A glutamate on one of the target's strands sits at the centre of this site, and the starting nanobody's CDR2 loop surrounds it with backbone hydrogen bonds. The target is a PPOX class F420-dependent enzyme from Actinomycetota.

Target sequence: MTLNPEVRRAFDSTALAHLATVLPDGSPHSIPLWVGTRGDHIVFLTGPQSRKARNLRRDPRVALSVAPADNPYQPVIVRGRVVEWIEGDAAWEIIDEISTKYIGQPYSREQDRVVLVVEAEHQTVGLT

Starting nanobody: QVQLQESGGGLVQAGGSLRLSCTTSGFTFKYHIVSWFRQAPGEEREFVGAIGYAGLSTDYADSVKGRFTISRDNAKNTFYLQMNSLKTEDTAVYYCAAKRNLFTLRASEAEYDYWGQGTQVTVSS

Computed backbone of the complex, before any changes:
Amino acid sequence: MTLNPEVRRAFDSTALAHLATVLPDGSPHSIPLWVGTRGDHIVFLTGPQSRKARNLRRDPRVALSVAPADNPYQPVIVRGRVVEWIEGDAAWEIIDEISTKYIGQPYSREQDRVVLVVEAEHQTVGLT
Amino acid sequence: QVQLQESGGGLVQAGGSLRLSCTTSGFTFKYHIVSWFRQAPGEEREFVGAIGYAGLSTDYADSVKGRFTISRDNAKNTFYLQMNSLKTEDTAVYYCAAKRNLFTLRASEAEYDYWGQGTQVTVSS
């Protein structure tokens, strides 16, 4: 699904995204994180054994929201699923791009990280 | 229903190139990974390579890495295998196959639910 321009702008900004995933018992889990885009996909980094990574291996459904700093009353909301899991050098190119966006420098290699790729299935702009 | 069809095989001299295509039909392939396999006479079918749904990750067998390139055209629901610097040991029937996207590009062939009919590639010296 092509990203709406307002959704793309929000996920390319320095605002944090809030990721929702599904726990083993079906209850929700939510955590703020860094995000970015690649083409029409939303991307984020995580530890491969993190709670969100374990949840997504079992159930790839996600919800993501961003409240842009310059317009916090017009949030963007995406529902979709993880469609790709990236490791190694390809992941680290994306990780460094995200890190540079948020903090101006590449990401530390002290701990292993992977990239999860989200395809949007529904996109909403605004408080509804 | 899901269908896969390979094309582009043929006879080529060693050092040459071929491009295989795998055309797919149905709307389910955004939830599947398409991989290439090959089977030489008297051998078991082996993994050749795969590309992730968004095209951001790839995996290749060591024997073809640097010579073969996988790509996809989402508008045409088509996958490609560009084979360069072909060797006689690349002679095989080439298959495309699809499995559910469980975030791994390579899996055993038993995990693949859908298979093409295969296309013959013959590399002569």

Numbering runs sequentially along each chain rather than by an antibody scheme, and the central glutamate is target Glu84. All structures and outcomes here are computed, and none has been confirmed by experiment. Each candidate is compared with the parent sequence, the best design up to that point.

The first candidate changes binder alanine 54 to lysine and leucine 56 to tyrosine. Both CDR2 residues form backbone hydrogen bonds to target Glu84, with Ala54 against target His41 and Leu56 against Arg38, Ile86 and Val117. Predicted affinity falls sharply. No reliable pose emerges, so crowding by the larger side chains is only a guess.

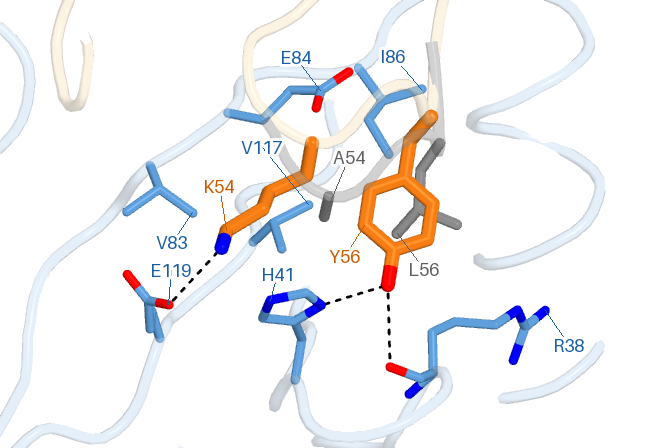
Alanine 54 to lysine and leucine 56 to tyrosine, old side chains gray and new ones orange, with target Arg38, His41, Glu84 and Ile86 in blue. Each close-up shows one of several predicted models, with close polar atoms joined by dashes; the text goes by what most predictions agree on, which may be fewer bonds.

In CDR3, phenylalanine 103 to glutamate replaces a ring that touches target Arg57 and the stretch from Val82 to Trp85. The modelled interaction gets stronger, and the substitution is kept. Glu103 still lies against Arg57 and Trp85 and forms a salt bridge with the arginine, which probably outweighs the lost packing.

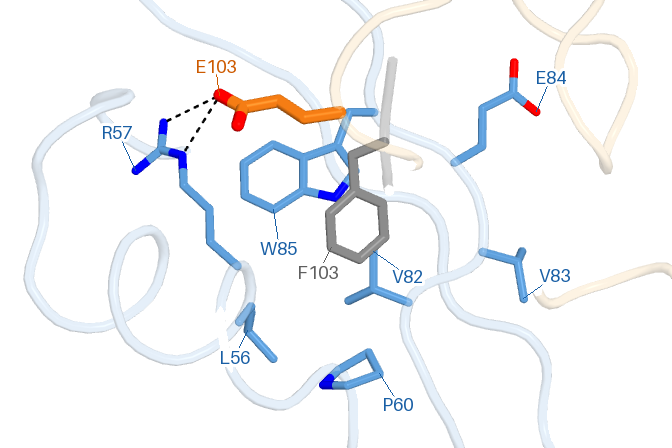
Phenylalanine 103 to glutamate, with target Arg57, Val82 and Trp85.

Tyrosine 53 to arginine, alanine 54 to threonine and leucine 102 to threonine come together. Binder Tyr53 and Leu102 touch target Val83, the tyrosine also hydrogen bonds to Glu119, and Ala54 meets His41. This candidate is far inferior by the score. Arg53 pairs with target Glu119 and Thr54 adds a bond to Glu84, but Thr102 has no steady partner. Binder Lys30, Tyr31 and Gly55 also lose contacts with target Glu121, Arg81 and Glu84, respectively, suggesting that the new bonds come at the expense of the surrounding fit.

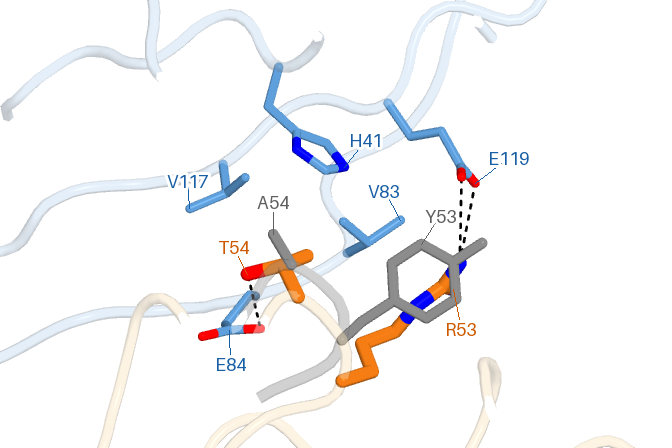
Tyrosine 53 to arginine and alanine 54 to threonine, with target His41, Val83, Glu84 and Glu119.

The next candidate carries isoleucine 33 to valine, leucine 102 to isoleucine and glutamate 111 to lysine. Of these binder residues, only Leu102 steadily touches the target, at Val83. Predicted affinity rises, and all three enter the parent sequence. Ile102 reaches target Val82 and Trp85 as well as Val83. Its branching may fit this nonpolar surface better, though its effect is not isolated.

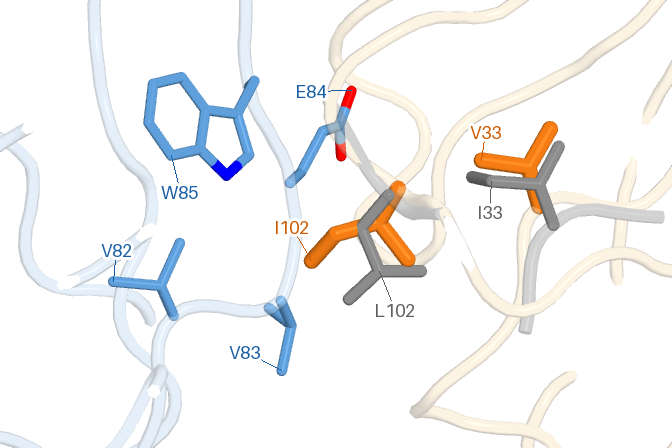
Leucine 102 to isoleucine and isoleucine 33 to valine, with target Val82, Val83 and Trp85.

Lysine 30 to arginine, tyrosine 31 to glutamine and tyrosine 53 to arginine follow. Binder Lys30 forms salt bridges with target Glu119 and Glu121, Tyr31 bonds to Arg81, and Tyr53 meets Val83 and Glu119. The set is expected to reduce affinity greatly. Arg30 retains only Glu119, Arg53 retains only Val83, and Gln31 disengages, so a thinner polar network is the likely cost.

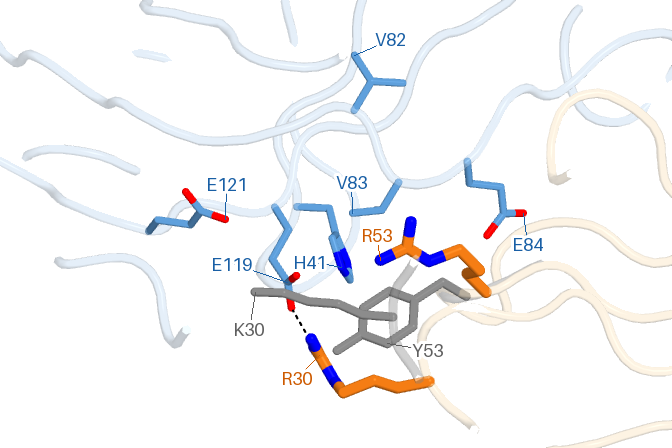
Lysine 30 to arginine and tyrosine 53 to arginine, with target Val83, Glu119 and Glu121.

Tyrosine 53 to serine is paired with glutamate 103 to tryptophan, replacing the ring against target Val83 and Glu119 and the charge partner of target Arg57. The pair is superior by the score and is carried forward. Ser53 hydrogen bonds to the backbone of target Val83, and its own backbone bonds to Glu84. Trp103 covers target Leu56, Arg57, Val82 and Trp85. Binder Tyr31 gains packing on Val83 and Glu119 but loses its Arg81 hydrogen bond, while Lys30 releases Glu121. Closer approach to the strand and broader aromatic packing may both contribute.

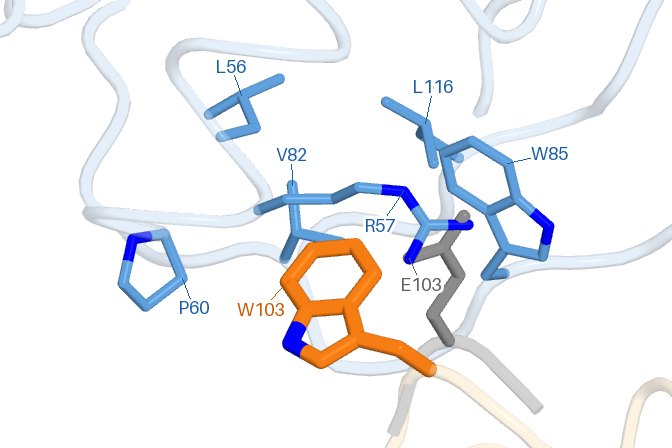
Glutamate 103 to tryptophan, with target Leu56, Arg57, Val82 and Trp85.

Next come lysine 30 to arginine and glycine 55 to histidine. Binder Lys30 lies along target Glu119 in a salt bridge, and the Gly55 backbone bonds to Glu84. The modelled interaction gets much weaker. Both polar links survive, but binder Ser53 loses its Val83 packing and its Glu84 bond. A side chain at position 55 may distort the turn, though the arginine could share the blame.

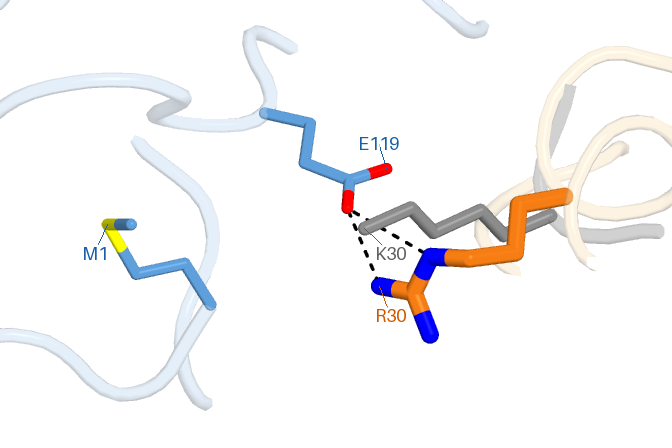
Lysine 30 to arginine, with target Met1 and Glu119.

Tyrosine 31 to arginine and serine 53 to arginine alter both CDR1 and CDR2. Binder Tyr31 rests on target Arg81, Val83 and Glu119 and bonds to Glu121, while Ser53 holds Val83 and Glu84. Predicted affinity falls steeply. Arg53 forms a salt bridge with Glu119, but binder Lys30 loses its own, the serine's hydrogen bonds vanish, and Arg31 finds no lasting contact. The added charge seems merely to displace an existing partner.

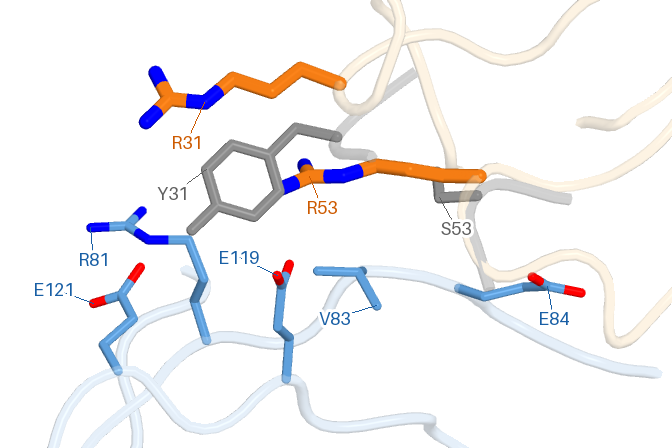
Tyrosine 31 to arginine and serine 53 to arginine, with target Arg81, Val83, Glu119 and Glu121.

Serine 53 to tyrosine, tryptophan 103 to phenylalanine and lysine 111 to glutamate restore starting residues. Binder Ser53 bonds to the target strand, Trp103 lies by target Arg57 and Trp85, and Lys111 has no steady contact. The reversions are expected to hurt considerably. Phe103 touches the same residues as tryptophan, while Tyr53 trades the bonds to Val83 and Glu84 for one to Glu119. That exchange may matter, but the effects cannot be separated.

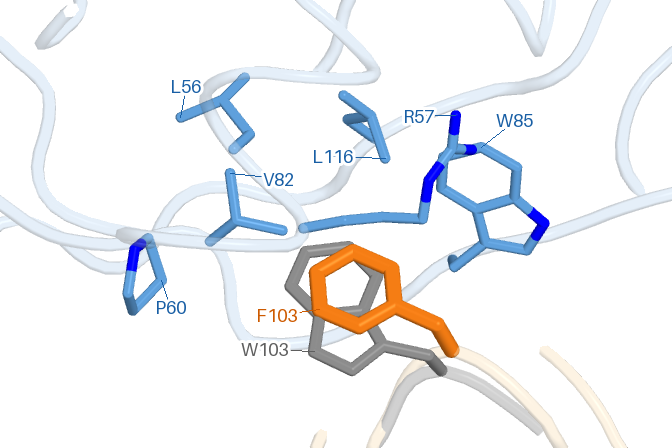
Tryptophan 103 to phenylalanine, with target Leu56, Arg57, Val82 and Trp85.

Another candidate combines lysine 30 to glycine, serine 53 to aspartate and isoleucine 102 to lysine. Binder Lys30 pairs with target Glu119, and the other two touch Val83. It is markedly inferior by the score. Lys102 still reaches Val83, but Gly30 and Asp53 only graze the target, and binder Tyr31 loses much of its hold. The missing salt bridge and repulsion between Asp53 and target Glu84 are plausible causes.

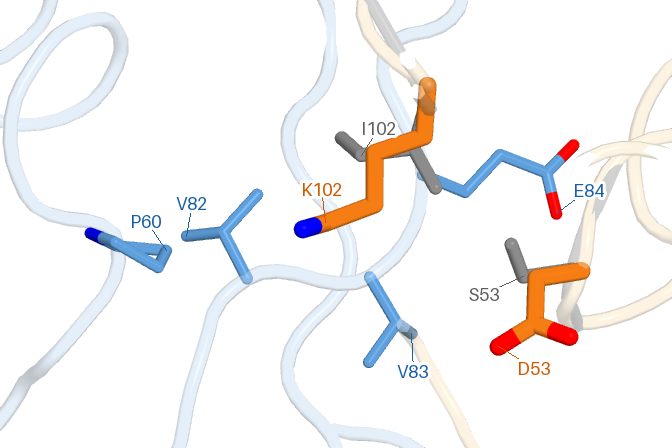
Serine 53 to aspartate and isoleucine 102 to lysine, with target Val82, Val83 and Glu84.

Serine 53 to tyrosine now accompanies tryptophan 103 to tyrosine and serine 108 to asparagine. Binder Ser53 bonds to target Val83 and Glu84, Trp103 covers the patch around Trp85, and Ser108 lacks a steady partner. Predicted affinity falls a long way. Tyr53 merely rests on Val83, Tyr103 misses target Leu56 and Val82, and Asn108 remains unengaged. Lost hydrogen bonds and reduced packing probably add up.

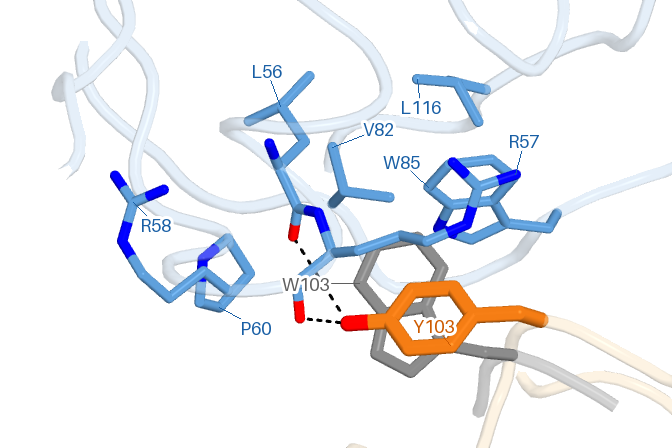
Tryptophan 103 to tyrosine, with target Leu56, Arg57, Val82 and Trp85.

Alanine 54 to valine, leucine 56 to isoleucine and tryptophan 103 to phenylalanine replace binder residues that touch, respectively, target His41, the Arg38 patch and the Trp85 patch. The modelled interaction gets far weaker. Val54 adds packing on target Val83 and Glu84, but Ile56 loses Arg38 and its Glu84 bond, and Phe103 keeps only Arg57 and Trp85. Shape appears to matter beyond hydrophobicity alone.

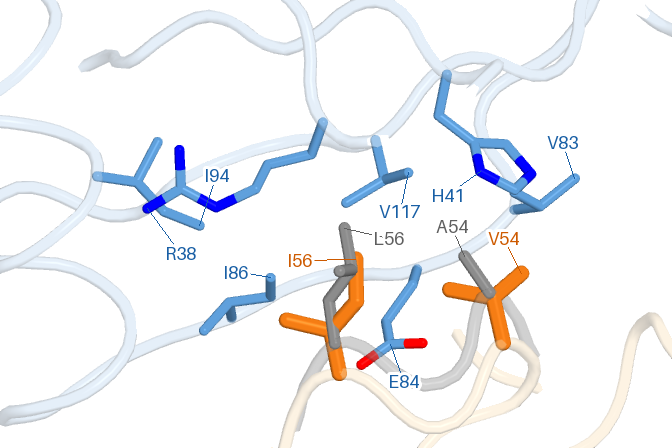
Alanine 54 to valine and leucine 56 to isoleucine, with target Arg38, His41, Glu84 and Ile86.

On its own, binder leucine 56 to asparagine replaces the side chain against target Arg38, Ile86 and Val117. It is expected to reduce affinity substantially. Asn56 adds a hydrogen bond to Glu84 and keeps Ile86, but leaves Arg38 and Val117, and binder Ser53, Ala54 and Ser57 also shed contacts. The polar bond apparently cannot replace nonpolar packing that seats the loop.

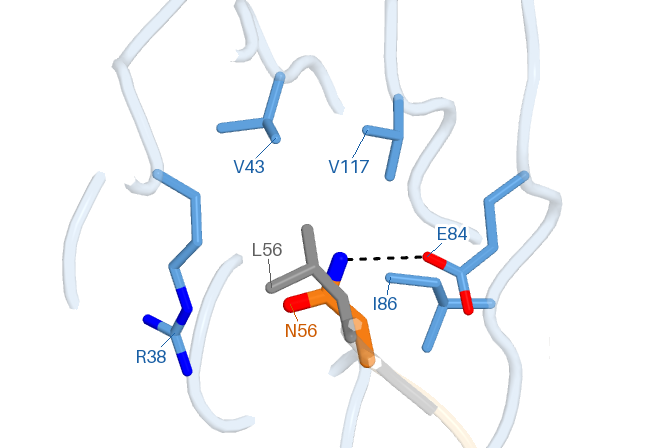
Leucine 56 to asparagine, with target Arg38, Glu84, Ile86 and Val117.

Serine 53 to isoleucine, also alone, replaces the binder hydroxyl bonded to the backbone of target Val83. Predicted affinity falls sharply. Ile53 keeps the Val83 packing and the Glu84 bond, but its side chain cannot hydrogen bond, and binder Lys30 and Tyr31 lose target Glu119. Both the serine's hydroxyl and its small size probably count.

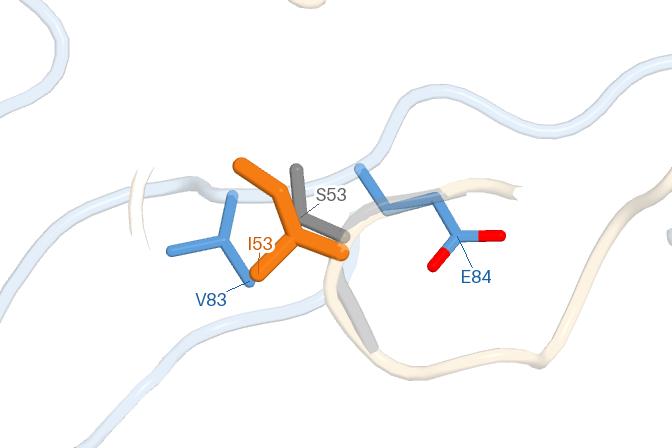
Serine 53 to isoleucine, with target Val83 and Glu84.

Alanine 54 to leucine, serine 57 to glutamate and tryptophan 103 to leucine are tried together. Binder Ala54 meets target His41, Ser57 bonds to Glu84 and touches Ile86, and Trp103 covers the Trp85 patch. The candidate is far inferior by the score. It has no dependable placement on the target, so contacts cannot explain the result, though an acid near Glu84 could be unfavorable.

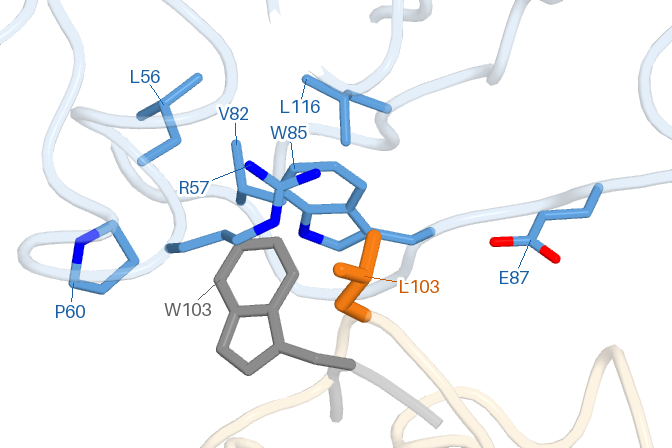
Tryptophan 103 to leucine, with target Leu56, Arg57, Val82 and Trp85.

The best design overall is the sixth candidate, with a confidently modelled interface and predicted affinity far above the start. It carries isoleucine 33 to valine, tyrosine 53 to serine, leucine 102 to isoleucine, phenylalanine 103 to tryptophan and glutamate 111 to lysine.

Final nanobody: QVQLQESGGGLVQAGGSLRLSCTTSGFTFKYHVVSWFRQAPGEEREFVGAIGSAGLSTDYADSVKGRFTISRDNAKNTFYLQMNSLKTEDTAVYYCAAKRNIWTLRASEAKYDYWGQGTQVTVSS

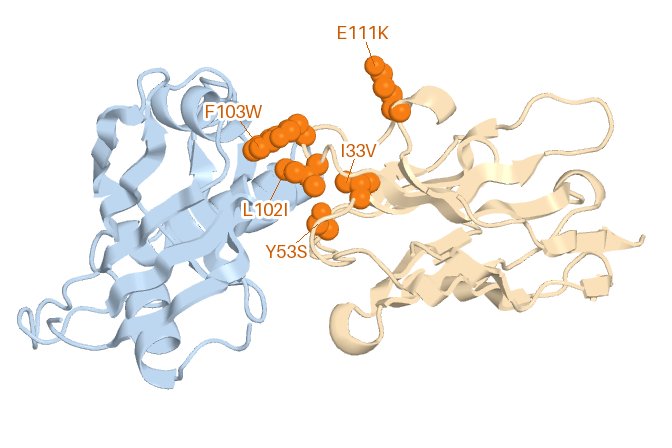
The whole final complex, with the target pale blue, the binder pale orange and side chains that differ from the start as orange spheres.

The predictions favor a compact CDR2 whose backbone, from binder position 53 to 57, hydrogen bonds to target Glu84. Single substitutions support a small hydroxyl side chain at 53, reaching the backbone of target Val83, and leucine at 56, against target Arg38, Ile86 and Val117. Combined substitutions suggest keeping binder Ala54, Gly55 and Ser57 small.

On the flanks, the predictions favor binder Lys30 paired with target Glu119, Tyr31 across Arg81 and Val83, and a nonpolar residue at 102 on Val83. At binder position 103, glutamate is expected to improve on phenylalanine, probably by pairing with target Arg57, and tryptophan together with Ser53 is superior again. Binder Val33 and Lys111 have no demonstrated role.

The changes to avoid, by these predictions, are added bulk in the CDR2 turn, acidic residues facing target Glu84, arginine at binder position 53, and new polar bonds gained at the cost of existing packing.